# Editing a nanobody against a *Lingula unguis* IAP repeat protein

The target was baculoviral IAP repeat-containing protein 7-B-like from *Lingula unguis*, possibly a single domain of it. Its binding site combined loops, short strands and helical surface, with many aromatic side chains. All structures and binding outcomes were computed, not measured.

Target sequence: MRVEDFAVDALFAGPAYPQFTDICNRRATFGTWPLFLPELPDKLQAAGFFYTGFCDYVTCFYCGGQLRNWEDEGGSLTNVAWLEHARWVPRCPFLIAEKGQQFIDMVQSIYPPK

Starting nanobody: QVQLVESGGGLVQAGGSLRLSCAASGSIGIIDYMGWYRQAPGKERELVAAIHLNGYASYADSVKGRFTISRDNAKNTVYLQMNSLKPEDTAVYYCNFKVPVGSGKYLRMESYWGKGTPVTVSS

Computed backbone of the complex, before any changes:
């Protein structure tokens, strides 16, 4: 069964939040980030996420998918933000362009969404 | 059942002002994004202004300095203050709310649209 993306706008067939295409604009949103996880905000910004200002919720500027409940996954060999992006929204065009299908397929095989 | 209700549209002379409002009826949850779009006859719908839960606001170049978007989260309402109106601002104005929906780690965005409020700016 296909998950429909309700972020589609006929006038802006592209990123759902085009104002956050610029990583500097995404970085600016993390000033009130509530969790102390030393490298997570930088990983989130790089993986396309901006902070919503509420709890630990972050949203991808392109696909509009929102992720939350971040934990310290110490010892991970893969950037956790990219991992979760690929795990939950494997068809995101930004993700595909930045990481490629081979990375996404690997994540889907090892960490399928529950 | 959620409905978005726009108000504040109408006829105004060039140089005048209008204030649009859009409020959600019913239970809608936390609204991540509130936006105003417009569509003139024979043209495609375009984004006019948007404001996010984190306070970030953005504007189309054609309205910067003249329009101001704001939101009242307690009332689930977005406003568009339109000053120095021009005939080219004539359009039907629609509000759009984006709401994260779901449980667990990942939430998808649901989009709600108003039915539109017409604005006519006469010369």
């Amino acid at each position: 069964m296909r998950v429909e993306d309700f972020a589609v706008d006929a006038l802006f067939a592209g990123p759902a939040y085009p104002q956050f295409t610029d990583i500097c604009n995404r970085r600016a949103t993390f000033g009130t980030w509530p969790l102390f996880l030393p490298e997570l905000p930088d990983k989130l910004q790089a993986a396309g996420f901006f902070y919503t200002g509420f709890c630990d919720y972050v949203t991808c500027f392109y696909c509009g998918g929102q992720l939350r409940n971040w934990e310290d996954e110490g010892g991970s060999l893969t950037n956790v933000a990219w991992l979760e992006h690929a795990r939950w929204v494997p068809r995101c065009p930004f993700l595909i362009a930045e990481k490629g299908q081979q990375f996404i397929d690997m994540v889907q095989s090892i960490y399928p969404p529950k | 059942q959620v409905q978005l209700v726009e108000s504040g549209g109408g006829l105004v002379q060039a140089g005048g002002s209008l204030r649009l409002s859009c409020a959600a009826s019913g239970s809608i949850g936390i609204i991540d994004y509130m936006g105003w779009y417009r569509q003139a006859p024979g043209k495609e719908r375009e984004l006019v202004a948007a404001i996010h839960l984190n306070g970030y606001a953005s504007y189309a170049d054609s309205v910067k300095g003249r329009f101001t978007i704001s939101r009242d989260n307690a009332k689930n309402t977005v406003y568009l203050q339109m000053n120095s109106l021009k005939p080219e601002d004539t359009a039907v104005y629609y509000c759009n709310f984006k709401v994260p929906v779901g449980s667990g780690k990942y939430l998808r965005m649901e989009s709600y649209w108003g039915k539109g409020t017409p604005v006519t700016v006469s010369s």

Residues were numbered sequentially along each chain, not by an antibody scheme. Initially, the binder's CDR1 and CDR2 loops lay against target Tyr17, Gln19, Phe20 and Tyr51–Phe54, while CDR3 ran along target Gly65–Asn69 and reached Trp88. Each mutant was made from, and compared with, the best design so far.

## Tyr33→Lys

Predicted binding after Tyr33→Lys was about unchanged. Lysine replaced this CDR1 ring against target Tyr17, so an aromatic side chain seemed dispensable, although binder His52 lost contact with target Phe20. Tyr33 was retained.

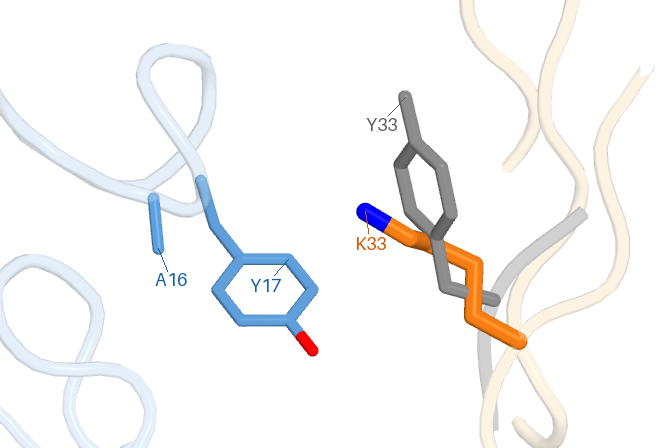
Tyr33→Lys near target Ala16 and Tyr17, with the old side chain gray, the new one orange and target residues blue. Only one of the repeated predictions is pictured each time, with dashes for its possible hydrogen bonds; a bond that most other predictions lack is treated as absent in the text.

## Asp32→Tyr

With Asp32→Tyr, modelled binding was worse than that of the best design so far. In CDR1, Asp32 had only grazed target Tyr17, Thr52, Thr59 and Gln66. The mutant could not be placed reliably, perhaps because the ring was too large, and Asp32 stayed.

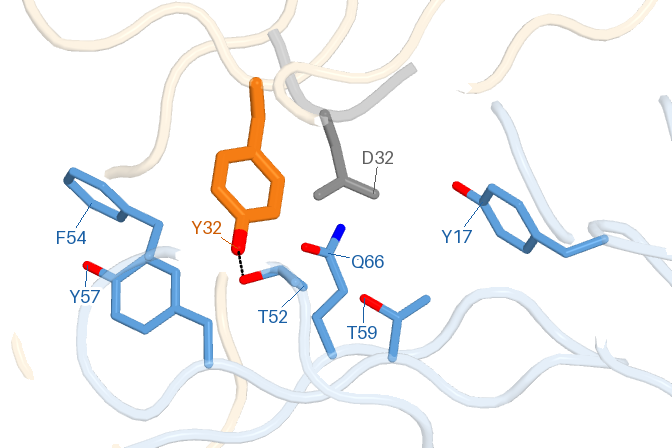
Asp32→Tyr among target Tyr17, Thr52, Thr59 and Gln66.

## Tyr56→Phe

Tyr56→Phe looked like a large upgrade in silico. This CDR2 ring kept its contact with target Phe20 and additionally reached the helical Ala28 and Thr29. Removing the hydroxyl probably let it settle closer without burying a polar group. Phe56 was carried forward.

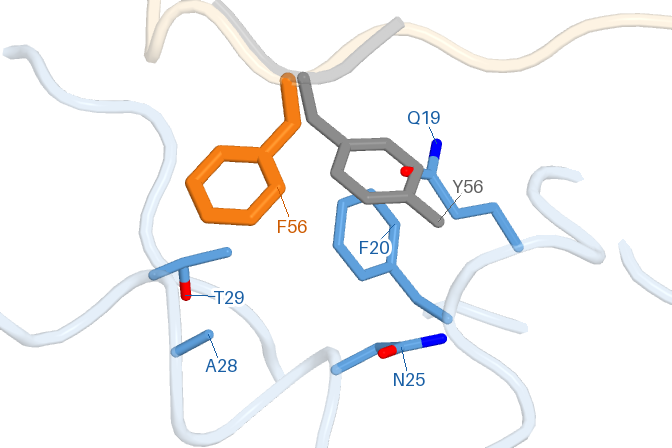
Tyr56→Phe beside target Phe20, Ala28 and Thr29.

## Met109→Trp

The affinity predicted for Met109→Trp trailed far behind that of the best design so far. In CDR3, methionine had rested against target Gln66. Tryptophan exchanged this for a hydrogen bond to the target Gly64 backbone, while binder Lys105 gained contact with target Trp70. The rigid indole may have been too bulky, and it was discarded.

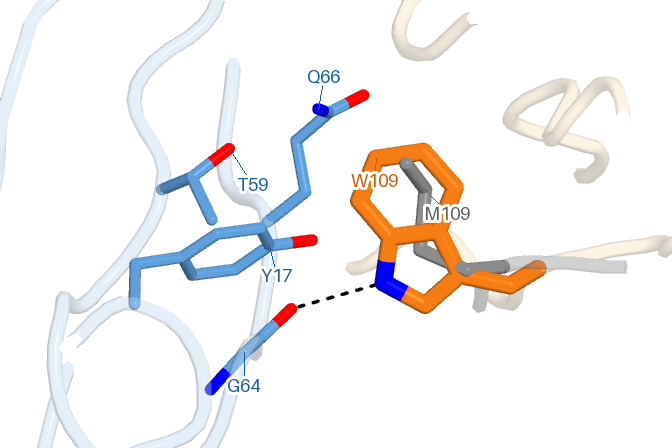
Met109→Trp near target Gly64 and Gln66.

## Asn54→Ser

Predicted binding fell sharply after Asn54→Ser. From CDR2, Asn54 had hydrogen-bonded to the target Tyr51 backbone, touched Thr52 and paired with its backbone. The mutant had no dependable binding mode, plausibly because serine was too short to replace the amide. Asn54 remained.

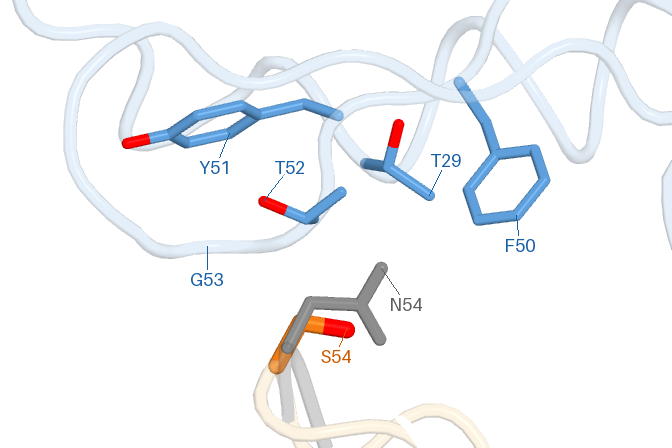
Asn54→Ser, laid onto the earlier design's pose, near target Tyr51 and Thr52.

## Lys105→Ser

After Lys105→Ser, computed binding was weaker. Serine preserved CDR3's backbone pairing with target Arg68 and contact with Trp88. It lost lysine's additional hydrogen bonds to the Arg68 and Asn69 backbones and its contact with Glu84. Length and positive charge probably both mattered beside that acidic residue, and Lys105 was kept.

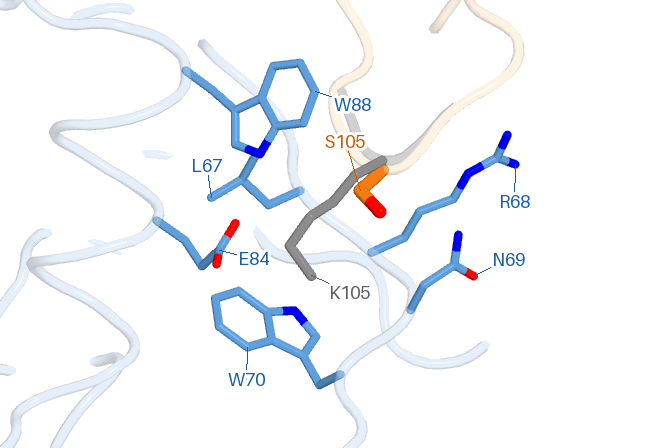
Lys105→Ser among target Arg68, Asn69, Glu84 and Trp88.

## Lys98→Leu and Gly104→Trp

Modelled together, Lys98→Leu and Gly104→Trp looked like a severe downgrade. In CDR3, Lys98 had skimmed target Tyr17, and the Gly104 backbone had bonded to target Arg68. The mutant's placement was uncertain, and neither edit could be blamed individually. Both were dropped.

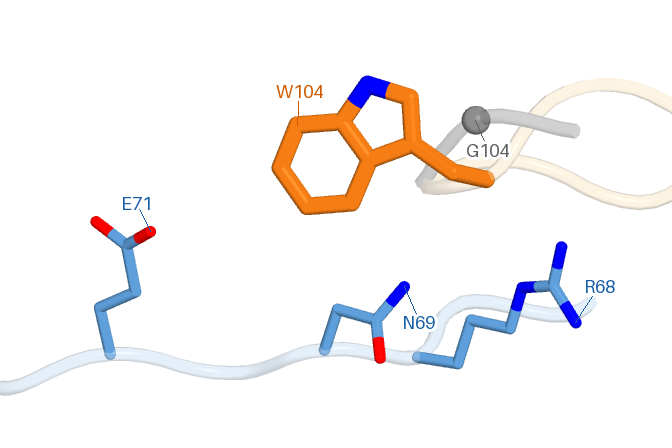
Gly104→Trp near target Arg68, Asn69 and Glu71.

## Asp32→Leu

The predicted affinity with Asp32→Leu exceeded that of the best design so far. Both side chains lay against target Thr52, but the binder's Ala57 backbone now bonded to target Gln19, and its Pro100 met target Tyr57. Leucine may have avoided the cost of burying a charge without tyrosine's bulk. It was adopted.

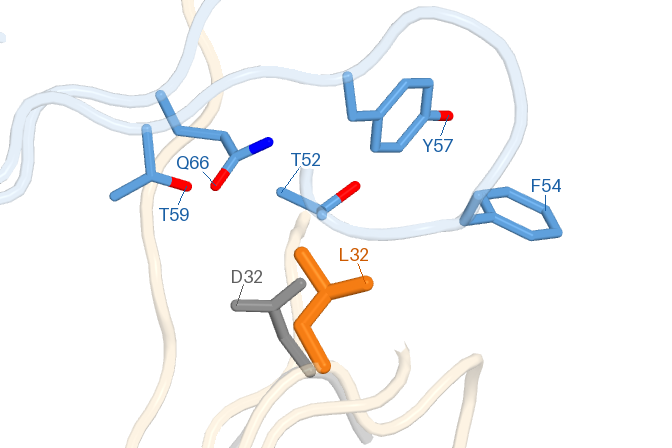
Asp32→Leu near target Thr52, Phe54 and Tyr57.

## Asn54→Phe and Leu107→Phe

Binding after Asn54→Phe and Leu107→Phe was predicted to be greatly reduced. Leu107, in CDR3, had touched target Tyr57, Gln66 and Arg68 and paired backbones with Gln66. No trustworthy complex emerged. Losing the Asn54 amide or crowding position 107 could have been responsible, and neither edit was kept.

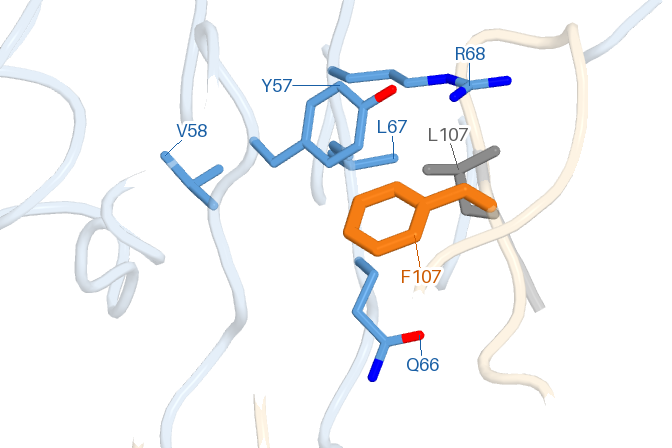
Leu107→Phe near target Tyr57, Gln66 and Arg68.

## Leu107→Ile

With Leu107→Ile, modelled binding was far worse. Isoleucine kept leucine's contacts and added target Leu67, but CDR3's backbone bonds to target Arg68 and Asn69 rearranged. Binder His52 also lost target Phe20, and binder Phe56 lost Ala28. Branching nearer the backbone may have shifted the binder, and Leu107 stayed.

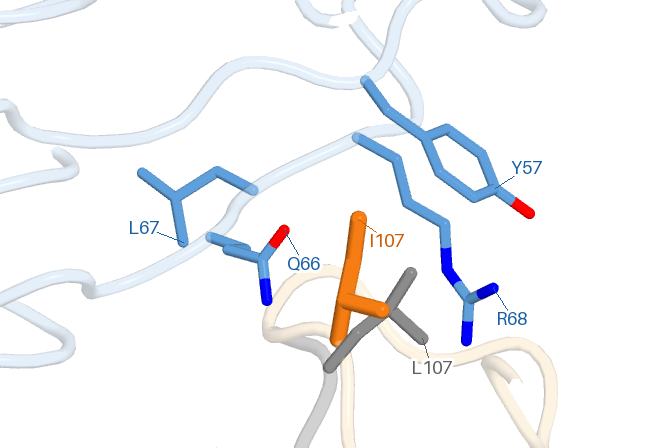
Leu107→Ile among target Tyr57, Gln66, Leu67 and Arg68.

## Lys98→Arg and Met109→Gln

In silico, Lys98→Arg with Met109→Gln appeared to be an upgrade. The old side chains had only brushed target Tyr17 and Gln66, respectively. Both new ones touched and hydrogen-bonded to Tyr17, and Gln109 also contacted target Gln66 and bonded to the Gly64 backbone. This polar network plausibly explained the gain, and both edits were carried forward.

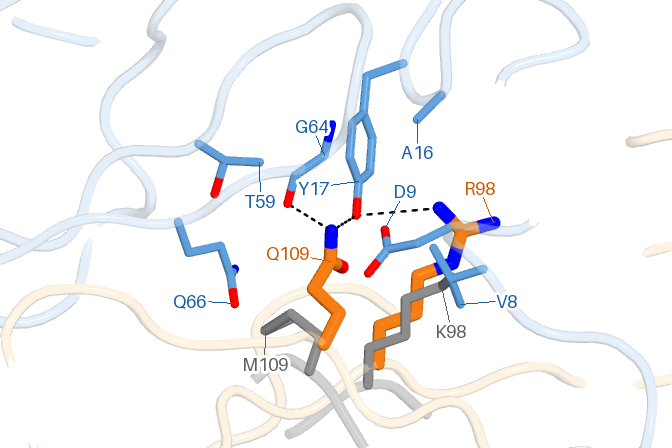
Lys98→Arg and Met109→Gln near target Tyr17, Gly64 and Gln66.

## Asn54→Arg and Arg108→Ser

The computed affinity with Asn54→Arg and Arg108→Ser fell well short of the best design so far. CDR3's Arg108 had made only marginal contact with target Gln66, whereas Asn54 had gripped target Tyr51 and Thr52. The mutant could not be positioned with confidence and was discarded. Losing Asn54 was the likelier cause, though this was not isolated.

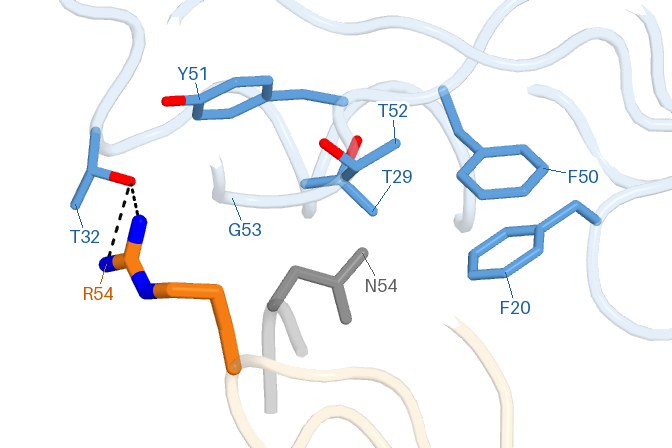
Asn54→Arg near target Phe50, Tyr51 and Thr52.

## Ser103→Asp

Predicted binding stayed about level after Ser103→Asp. Both versions of this CDR3 residue bonded to target Arg68 through their own backbone, which may explain why the added charge mattered little. Ser103 was retained.

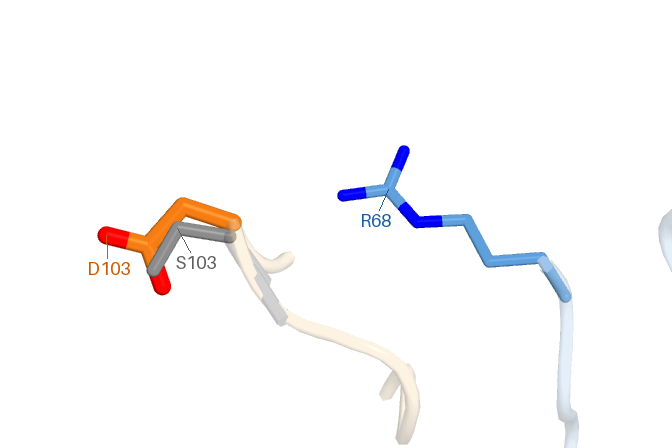
Ser103→Asp beside target Arg68.

## Pro100→Ile and Leu107→Met

With Pro100→Ile and Leu107→Met, modelled binding was much worse. Both CDR3 positions still touched target Tyr57. Met107 added side-chain contact with target Gln66 as binder Gln109 lost it, and binder Lys105 gained packing against target Arg68. These small shifts did not explain the drop, and neither edit was kept.

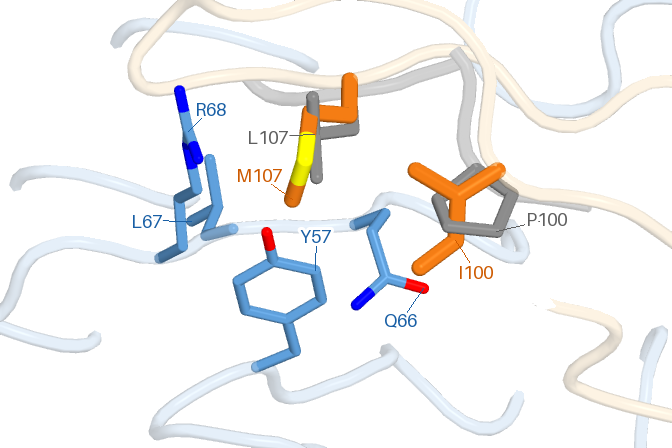
Pro100→Ile and Leu107→Met near target Tyr57, Gln66 and Arg68.

## Gly104→Asn

Gly104→Asn made little apparent difference in silico. Asparagine kept the backbone bond to target Arg68 and reached Trp88, while binder Arg108 met target Asp5. A modest side chain seemed to fit without benefit, so Gly104 remained.

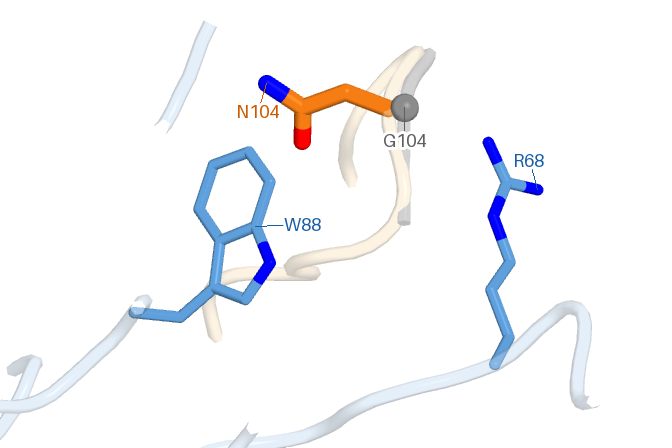
Gly104→Asn near target Arg68 and Trp88.

## Tyr106→Leu

The affinity predicted for Tyr106→Leu roughly equalled that of the best design so far. This CDR3 position kept target Leu67 and Trp88 but lost Val89, and binder Lys105 gained packing against target Arg68. An aliphatic side chain apparently sufficed on this nonpolar patch. Tyr106 stayed.

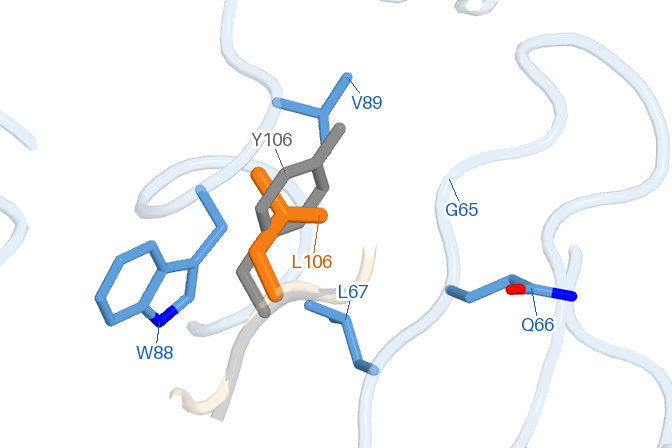
Tyr106→Leu against target Leu67, Trp88 and Val89.

## Arg98→Ser

Computed binding after Arg98→Ser was essentially unchanged. Serine lost arginine's hydrogen bond and packing with target Tyr17, while the binder's Gly102 backbone gained a bond to target Arg68. This suggested that Gln109 had supplied more of the earlier paired gain. Arg98 was retained.

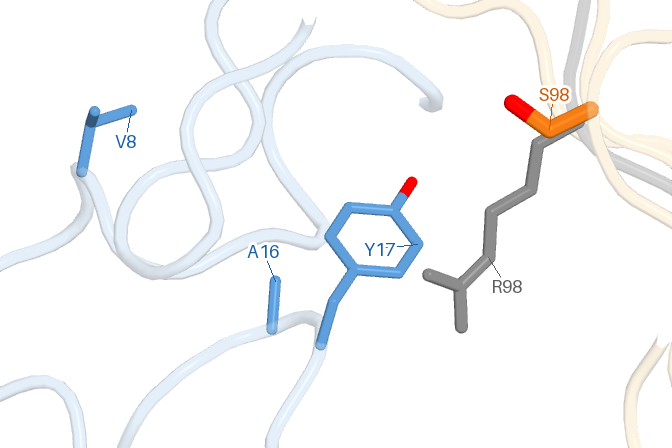
Arg98→Ser near target Val8, Ala16 and Tyr17.

## What the target wants from a binder

The best design overall combined Asp32→Leu, Tyr56→Phe, Lys98→Arg and Met109→Gln. It had a confidently modelled interface and was predicted to bind far better than the starting nanobody.

Final design: QVQLVESGGGLVQAGGSLRLSCAASGSIGIILYMGWYRQAPGKERELVAAIHLNGFASYADSVKGRFTISRDNAKNTVYLQMNSLKPEDTAVYYCNFRVPVGSGKYLRQESYWGKGTPVTVSS

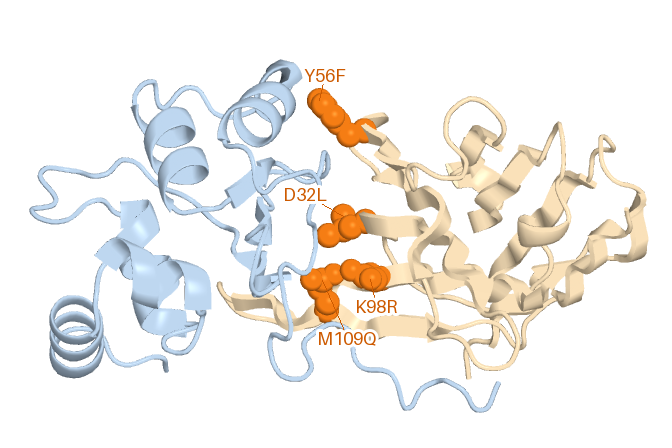
The final complex, with the target pale blue, the binder pale orange and side chains differing from the start as orange spheres.

In CDR1 and CDR2, the predictions favored a medium-sized nonpolar leucine at 32 against target Thr52, asparagine at 54 bonding to the Tyr51–Thr52 backbone, and a hydroxyl-free phenyl ring at 56 against Phe20, Ala28 and Thr29.

In CDR3, they favored backbone pairing with target Gln66 and Arg68, a long, positive lysine at 105 near Glu84, and leucine at 107 against Tyr57. Glutamine at 109, adopted together with Arg98, linked target Tyr17 and Gly64. Binder positions 33, 98, 103, 104 and 106 each tolerated a replacement without predicted gain.

The predictions argued against tyrosine at 32, tryptophan at 109, shortening Lys105, and replacing Asn54 or Leu107, where even isoleucine was costly. Added contacts alone did not ensure stronger predicted binding.